# Substitutions in a minibinder against a Flammeovirga tetratricopeptide repeat protein

The target is a tetratricopeptide repeat protein from Flammeovirga, or possibly one domain of it.

Target sequence: MKTRFIKYLCVLFIPLLFSFTSQDDTLHLHSDDKKLFYYHSEWYSCAKTGRDLLKNKKQLLHAIEWIDHSLDLDINTLNLEIKGDYYLKVGDLLSAIEQYKKALKVNSTQYCLEEDFKRIEKKLAKLNRKKE

Starting binder: GIEVVEEYEEEDVLVALVRVRKDGKEAEVLFLGLEEDGKLRLPPIMYFSKNDIERMKEVAEKYEKRAKKIKYPRIKKAYRLAVKLLREVIKELQ

This is the structural model for those sequences.
Amino acid sequence: MKTRFIKYLCVLFIPLLFSFTSQDDTLHLHSDDKKLFYYHSEWYSCAKTGRDLLKNKKQLLHAIEWIDHSLDLDINTLNLEIKGDYYLKVGDLLSAIEQYKKALKVNSTQYCLEEDFKRIEKKLAKLNRKKE
Amino acid sequence: GIEVVEEYEEEDVLVALVRVRKDGKEAEVLFLGLEEDGKLRLPPIMYFSKNDIERMKEVAEKYEKRAKKIKYPRIKKAYRLAVKLLREVIKELQ
């Protein structure tokens, strides 16, 4: 058995494994299935990995790799927001504002949650006050 | 239950297919891992039904094409290892 680290990670995902559809098959999705598909999508796993890496300033170069890869897979509200968060971490306020605006305008109905819009609007409003 | 079906590692990149069983159901999960600052991050990137050879062939072709376009060397290597892993598993199942 060639296992080093994987066994402990899989326990956390067991309940979710049996409620999802394939990442490449969205034909039968409705609102509840959209949330399950959203959390099990390849782009989401990459975006979340990048977001977690943003917590450590020494790992920002690795964070952007995961974030950009997620965007190459699918451009949507959440991973555009995470790229905005990256720009904040590196001190580029104008680029952060640009990404948040893009996140609010992207037409990605399959991967867009109402709570994501509200969160991003709050971040954008805060940054616009700082820019004054 | 959890069983590692196959695992490949090159330097700071790890790719693994893991069989997970619960409540009489079974799935295989492909993880794509990169080591960052001594810590391994293993996001799940694809899910398969048990022994789904046709789906594995489709994903291997898709990932092979994707790897050619990826500009980040570690992520590119991870996708190449994923293709190698899937093709070996397919060969073992046939």
């Amino acid at each position: 058995m060639k296992t080093r680290f994987i066994k402990y990670l899989c326990v956390l995902f067991i309940p979710l494994l049996f409620s999802f559809t394939s990442q490449d098959d969205t034909l039968h999705l409705h609102s509840d299935d959209k949330k399950l598909f959203y959390y099990h999508s390849e782009w989401y796993s990459c975006a979340k990995t990048g977001r977690d890496l943003l917590k450590n300033k020494k790992q920002l170069l690795h964070a952007i790799e995961w974030i950009d890869h997620s965007l190459d897979l699918d451009i949507n509200t959440l991973n555009l927001e995470i790229k905005g968060d990256y720009y904040l971490k590196v001190g580029d306020l104008l680029s952060a504002i640009e990404q948040y605006k893009k996140a609010l305008k992207v037409n990605s109905t399959q991967y867009c949650l109402e709570e994501d819009f509200k969160r991003i609007e709050k971040k954008l409003a805060k940054l616009n006050r700082k820019k004054e | 239950g959890i069983e590692v079906v196959e695992e490949y590692e090159e330097e700071d990149v790890l790719v693994a297919l893991v069989r997970v069983r619960k409540d009489g159901k079974e799935a295989e999960v492909l993880f794509l891992g990169l080591e960052e600052d001594g810590k391994l991050r293993l996001p799940p990137i694809m899910y398969f039904s048990k022994n789904d050879i046709e789906r594995m062939k489709e994903v291997a072709e898709k990932y092979e094409k994707r790897a050619k376009k990826i500009k980040y060397p570690r992520i590119k290597k991870a996708y190449r290892l994923a293709v190698k892993l899937l093709r070996e598993v397919i060969k073992e199942l046939q």

All structures and binding effects here were predicted by computation, and none was measured experimentally.

## Leu34Ile/Arg41Trp/Tyr79Ala

In the binder, Leu34 (strand 3) lay against target Trp66, Arg41 (strand 4) against target Leu53, and Tyr79 (helix 2) hydrogen-bonded to target Glu42 and His69.

After these substitutions, the binder was predicted to hold the target far more loosely than the incumbent, the best design so far. No reliable complex emerged. Alanine cannot make tyrosine's hydrogen bonds, but any of the three changes could have been responsible.

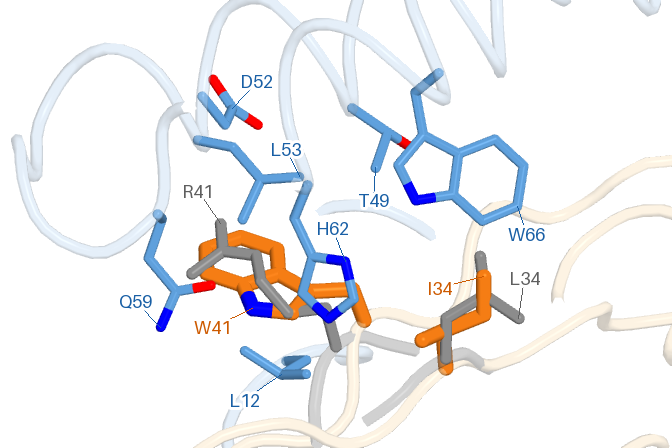
Arg41Trp and Leu34Ile near target Leu53 and Trp66, with old side chains gray, new ones orange and target residues blue. In every panel, a dashed line is a polar contact in that particular model; some don't hold up in repeat predictions, and the text doesn't count them.

## Pro43Ala/Met46Gln

On strand 4, Pro43 rested on target Ser45 and Trp66, while Met46 grazed target Glu42.

This variant was predicted to bind more strongly, and it became the incumbent. Ala43 kept proline's contacts, Gln46 brushed target Gln23 and Glu42, and binder Phe31 reached target Leu9. Alanine may have relaxed the strand, or glutamine may have suited its polar neighbors.

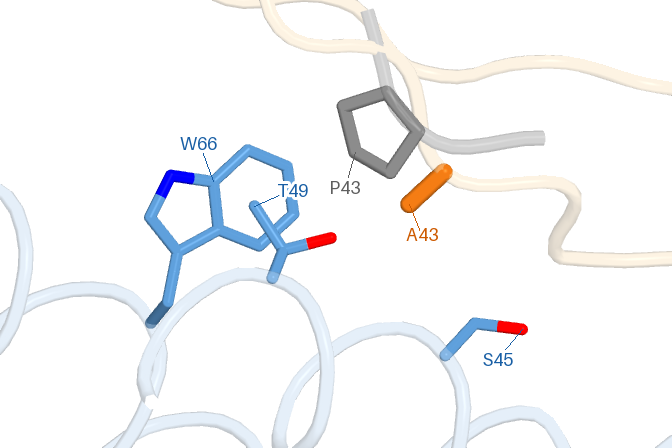
Pro43Ala beside target Ser45, Thr49 and Trp66.

## Ala43Leu/Ile45Val/Tyr63His/Tyr79Leu

Ala43 touched target Ser45 and Trp66. Target Glu42 contacted Ile45 (strand 4) and hydrogen-bonded to Tyr63 (helix 1) and Tyr79.

Relative to the incumbent, this candidate seemed in the model to strongly disfavor complex formation. Its placement was uncertain, perhaps because several partners of Glu42 changed together.

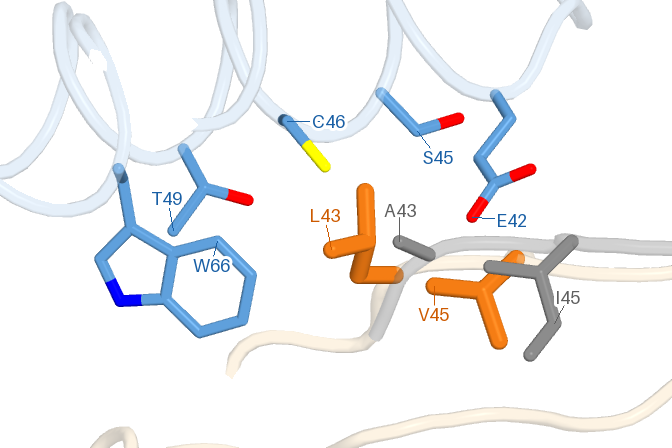
Ala43Leu and Ile45Val near target Glu42, Ser45 and Trp66.

## Ala16Leu/Glu36Gln/Ala43Leu

Ala16 (strand 2) touched target Phe5, Glu36 (strand 3) target His62, and Ala43 target Ser45 and Trp66.

After these substitutions, the binder was expected to hold on about as tightly as the incumbent, which stayed. Leu43 added target Thr49, but Gln36 made only glancing contacts. The binder shifted, losing contacts with target Phe5 and Glu9's salt bridge to target Arg4. Gains and losses may have cancelled.

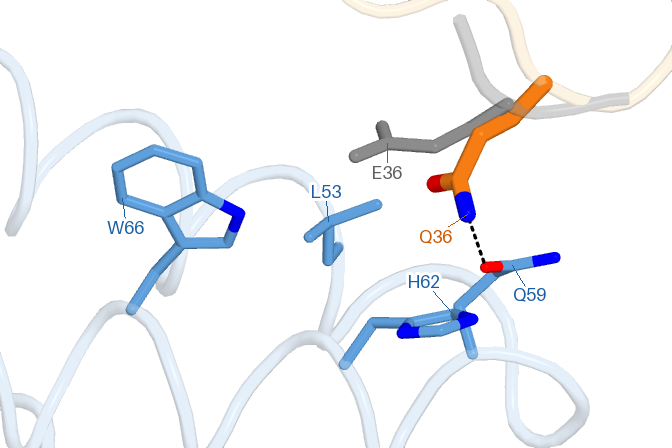
Glu36Gln near target Leu53, Gln59 and His62.

## Arg41Lys/Tyr72His/Ile75Leu

Arg41 touched target Leu53 and hydrogen-bonded to target Gln59. Loop residue Tyr72 lay against target Glu65 and hydrogen-bonded to target Asp68, while Ile75 (helix 2) met target Glu65 and His69.

This variant was predicted to bind far less strongly, and no dependable pose was found. Even these conservative changes alter reach and branching, which may have spoiled the fit.

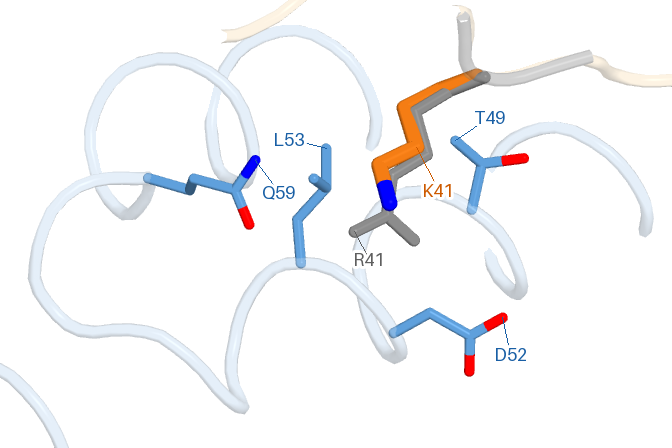
Arg41Lys near target Asp52, Leu53 and Gln59.

## Leu40Phe/Arg66Glu

Leu40 (strand 4) contacted target Tyr8. Arg66 (helix 1) formed a salt bridge with target Glu42 and touched target Leu73.

Relative to the incumbent, the pair was predicted to sharply disfavor complex formation, leaving the binding mode unresolved. Repulsion between the new glutamate and Glu42 was plausible, though phenylalanine's bulk may also have mattered.

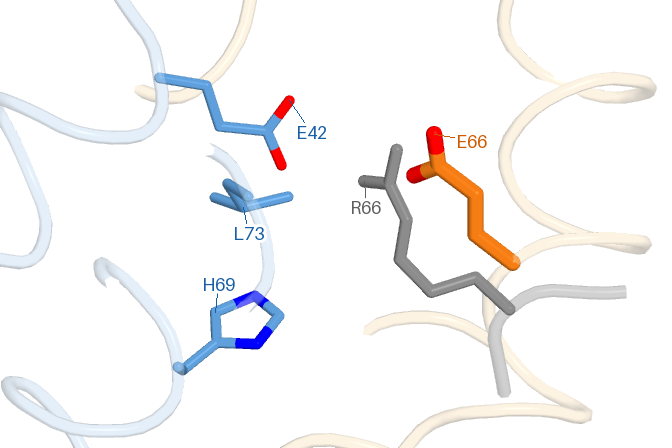
Arg66Glu near target Glu42, His69 and Leu73.

## Ala27Lys/Glu36Val/Ala82Leu

On strand 3, Ala27 touched target Phe20 and Glu36 touched target His62. Ala82 (helix 2) had no lasting target contact.

After these substitutions, the binder was predicted to hold on far more tightly, and it became the incumbent. Val36 nestled against target Leu53, Gln59 and His62, Lys27 met target Thr21, and Leu82 stayed off the interface. Binder Asp37 gained a hydrogen bond to Gln59. A nonpolar residue at 36 may have suited this partly hydrophobic patch, although its effect was not isolated.

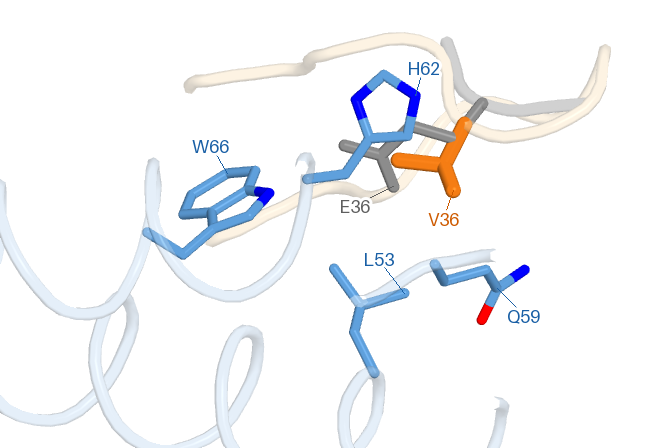
Glu36Val beside target Leu53, Gln59 and His62.

## Val36Met/Lys39Ile/Arg41Met/Tyr79His

Val36 contacted target Leu53, Gln59 and His62. Lys39 (strand 4) grazed target Tyr8, Arg41 touched target Leu53, and Tyr79 hydrogen-bonded to target Glu42 and His69.

This variant was expected to bind more strongly, and all four substitutions were carried forward. In a shifted pose, Met41 spread across target Thr49, Leu53, His62 and Trp66. Met36 met target Leu61 and His62, with a backbone hydrogen bond to Gln59, which Ile39 also touched. New hydrogen bonds joined binder Leu34 to His62 and binder Gln46 to Glu42. Flexible, nonpolar methionines may have filled this surface well enough to outweigh the bonds lost at positions 79 and 37.

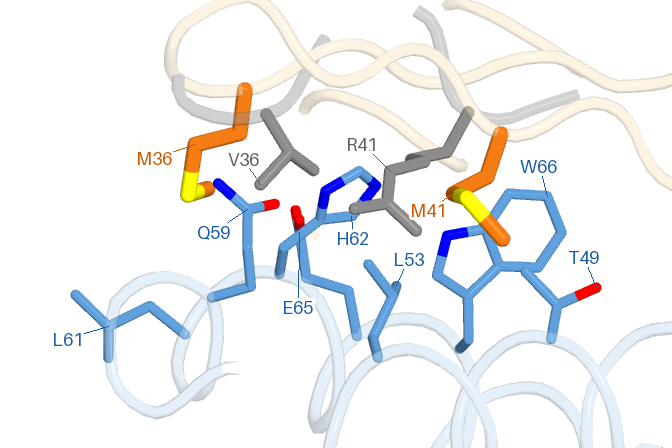
Arg41Met and Val36Met among target Leu53, Leu61, His62 and Trp66.

## Glu9Gln/Asp37Asn/Pro44Ile

Glu9 (strand 1) touched target Lys2, and loop residue Asp37 skimmed target Lys58 and Gln59. The backbone of Pro44 (strand 4) hydrogen-bonded to target Ser45.

Relative to the incumbent, this candidate appeared computationally to disfavor complex formation by a wide margin. Ile44 kept the backbone bond, but Gln9 lost contact and the hydrogen bonds from binder Leu34 and Gln46 disappeared. Removing negative charges near lysines, or losing proline's rigidity, could explain this.

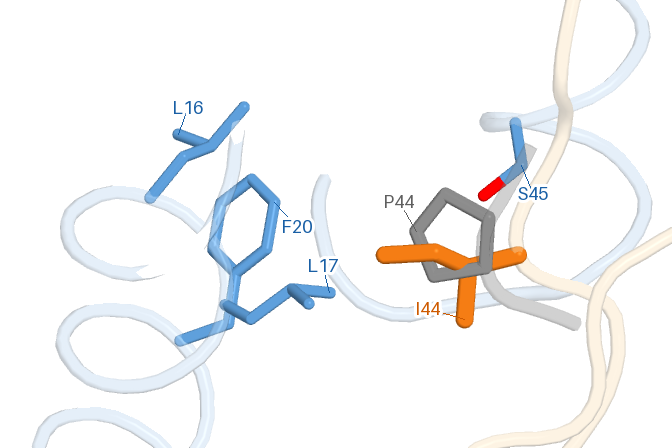
Pro44Ile near target Leu17, Phe20 and Ser45.

## Val18Phe/Met36Gln/Arg74Gln/Ile75Ala

Val18 (strand 2) lacked a persistent target contact, while Met36 engaged target Gln59, Leu61 and His62. Arg74 (helix 2) formed a salt bridge with target Glu65, and Ile75 touched Glu65 and His69.

After these substitutions, the binder's predicted hold was far looser than the incumbent's, with no trustworthy pose. Giving up both charge pairing and nonpolar surface was a likely cause.

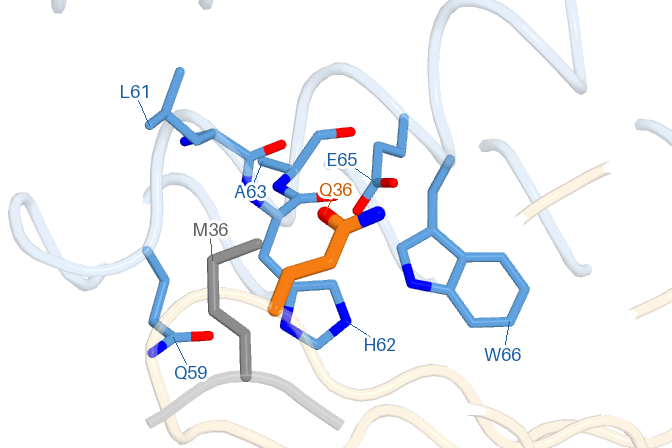
Met36Gln, overlaid on the incumbent's pose, near target Gln59, Leu61 and His62.

## Glu7Leu/Ala16Phe/Pro44His/Tyr47Ile

Glu7 (strand 1) touched target Thr3, and Ala16 no longer had a steady partner. Pro44 bonded to target Ser45, and Tyr47 (strand 4) lay against target Phe20.

This variant was predicted to bind much less strongly. His44 added hydrogen bonds to target Tyr39 and Ser45, Ile47 met target His40, and neither Leu7 nor Phe16 held a contact. The binder shifted, breaking the bonds from Met36 to target Gln59 and Tyr63 to target Glu42. New local bonds apparently could not repay those losses.

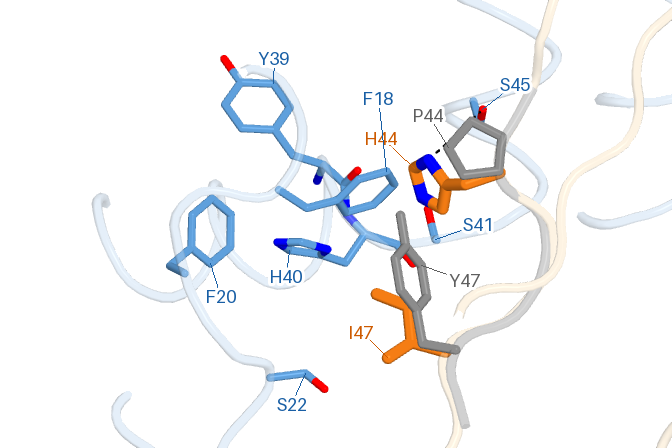
Pro44His and Tyr47Ile near target Phe20, Tyr39, His40 and Ser45.

## Met36Glu/Met41Arg

These substitutions restored the starting residues where Met36 met target Gln59, Leu61 and His62, and Met41 covered target Thr49, Leu53, His62 and Trp66.

Relative to the incumbent, the reversal was predicted to heavily disfavor complex formation. No convincing complex formed, suggesting that the design now depended on nonpolar packing at one or both positions.

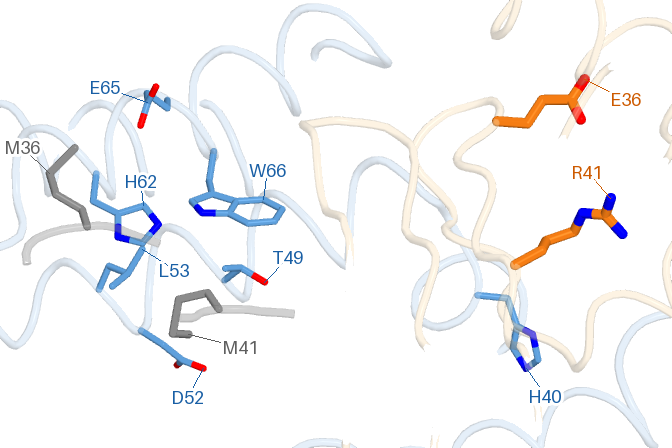
Met41Arg and Met36Glu, overlaid on the incumbent's pose, near target Leu53, His62 and Trp66.

## Glu7Leu/Lys27Leu/Ile75Thr

Glu7 touched target Thr3, Lys27 target Thr21, and Ile75 target Glu65 and His69.

After these substitutions, the binder was expected to hold on far more loosely than the incumbent and could not be placed reliably. Leucine may have suited the threonine contacts poorly, or Thr75 may have offered too little nonpolar surface.

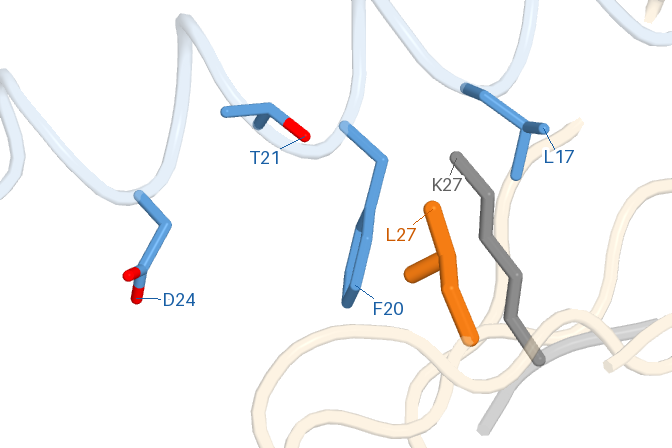
Lys27Leu near target Phe20, Thr21 and Asp24.

## Lys22Trp/Pro44Thr/Arg74Asn

Lys22 (strand 2) lay along target Phe18, Pro44 bonded to target Ser45, and Arg74 paired with target Glu65.

This variant's modelled binding was far weaker, with no settled pose. Short, neutral asparagine cannot form the salt bridge, and threonine may have loosened the strand.

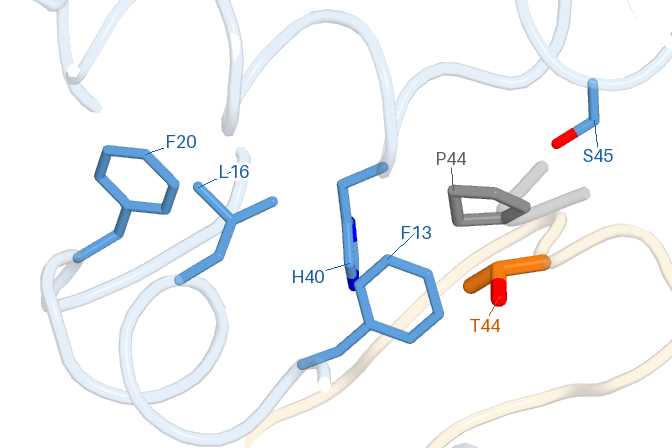
Pro44Thr near target Phe13, Phe20 and Ser45.

## Tyr63Arg/Ile75Phe

Tyr63 leaned on and hydrogen-bonded to target Glu42, while Ile75 contacted target Glu65 and His69.

Relative to the incumbent, the pair seemed in the model to disfavor complex formation. Arg63 formed a salt bridge with Glu42 and Phe75 added target Trp66, but binder Gln46 lost its bond to Glu42. That loss or the missing tyrosine ring may have mattered, though the contacts did not clearly explain the result.

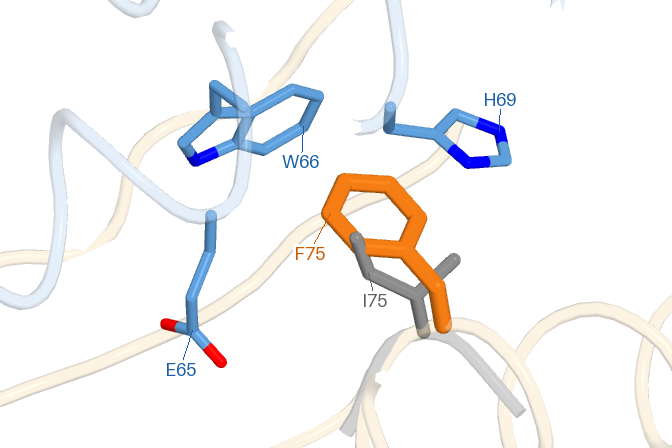
Ile75Phe beside target Glu65, Trp66 and His69.

## Phe31Val/Leu40Met/Pro44Ser/Tyr63Arg

Phe31 (strand 3) rested on target Leu17, and Leu40 had no regular partner. Pro44 bonded to target Ser45, and Tyr63 to target Glu42.

After these substitutions, the binder's computed hold was far looser than the incumbent's, and its position was unclear. Reduced hydrophobic cover and a more flexible strand were possible causes.

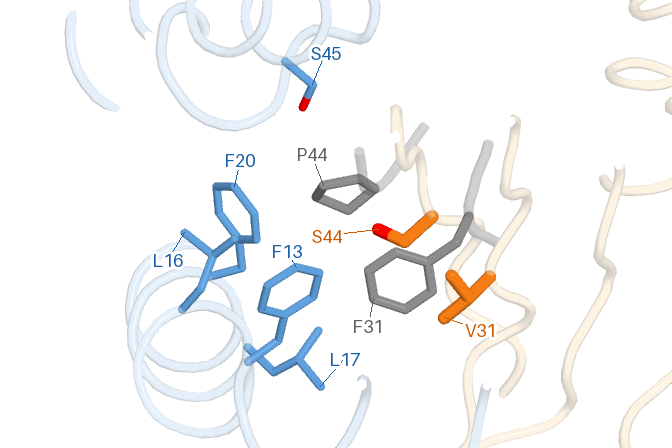
Phe31Val and Pro44Ser, overlaid on the incumbent's pose, near target Leu17 and Ser45.

## Arg66Glu/Arg74Gln

Arg66 and Arg74 formed salt bridges with target Glu42 and Glu65, respectively.

This variant was expected to bind far less strongly, and no credible pose remained. With both bridges impossible, the result suggested that this acidic face needed positive charge opposite it.

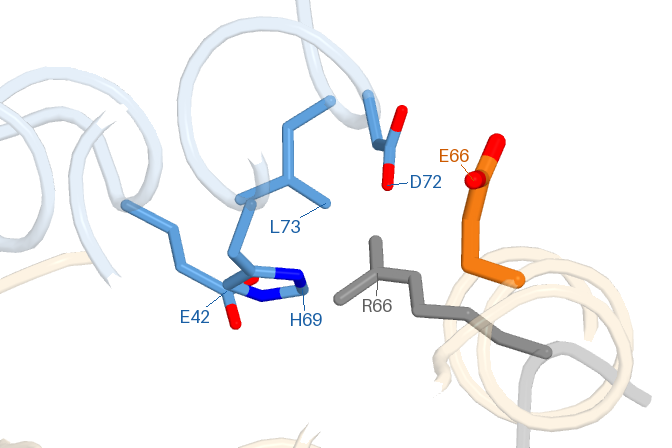
Arg66Glu near target Glu42, Asp72 and Leu73.

## Lys22Trp/Ile39Gly/Gln46Asn/Ile75Asn

Lys22 touched target Phe18, Ile39 target Gln59, and Ile75 target Glu65 and His69. Gln46 hydrogen-bonded to target Glu42.

Relative to the incumbent, this candidate was predicted to greatly disfavor complex formation, without a dependable binding mode. Losing both isoleucines probably reduced packing, and Asn46 may have been too short to reach Glu42.

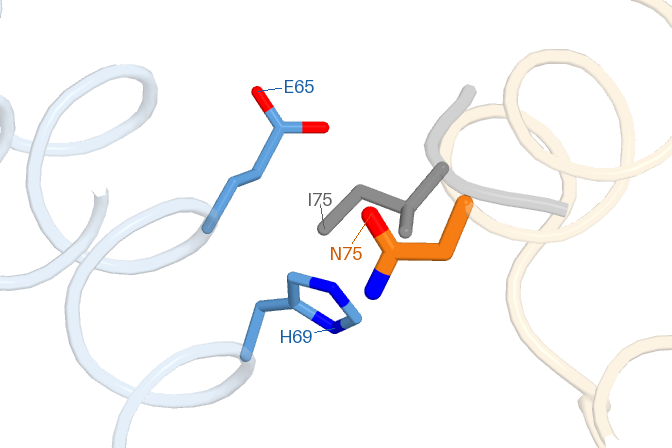
Ile75Asn, overlaid on the incumbent's pose, near target Glu65 and His69.

## What the predictions favor

The best design carried Ala27Lys/Glu36Met/Lys39Ile/Arg41Met/Pro43Ala/Met46Gln/Tyr79His/Ala82Leu. It was predicted to bind far better than the starting design, with a confidently modelled interface.

Final binder: GIEVVEEYEEEDVLVALVRVRKDGKEKEVLFLGLEMDGILMLAPIQYFSKNDIERMKEVAEKYEKRAKKIKYPRIKKAHRLLVKLLREVIKELQ

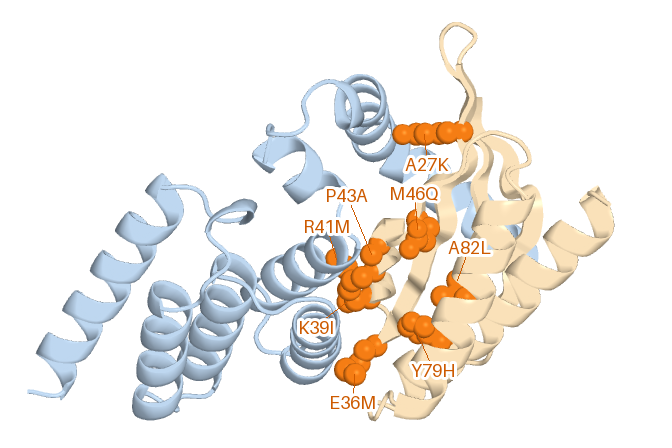
The final complex, with the target pale blue, the binder pale orange and side chains that differ from the start as orange spheres.

Because substitutions came in groups, preferences at single positions remained inferences. The predictions favored nonpolar side chains at binder positions 36 and 41, best represented by methionines, over the target patch around Leu53, Leu61, His62 and Trp66. Binder Leu34, Ile39 and Ala43 bordered that patch, while Phe31 and Tyr47 covered target Leu17 and Phe20.

On the acidic face, they favored hydrogen bonds from Gln46 and Tyr63 and a salt bridge from Arg66, all to target Glu42. Arg74 paired with target Glu65, and Tyr72 bonded to target Asp68. Every candidate that replaced Pro44 or Ile75 fared worse, suggesting a need for a rigid backbone at 44 and a medium-sized, branched hydrophobic side chain at 75.

The predictions argued against restoring charge at both 36 and 41, placing an acid opposite target Glu42, or adding contacts at the expense of established hydrogen bonds.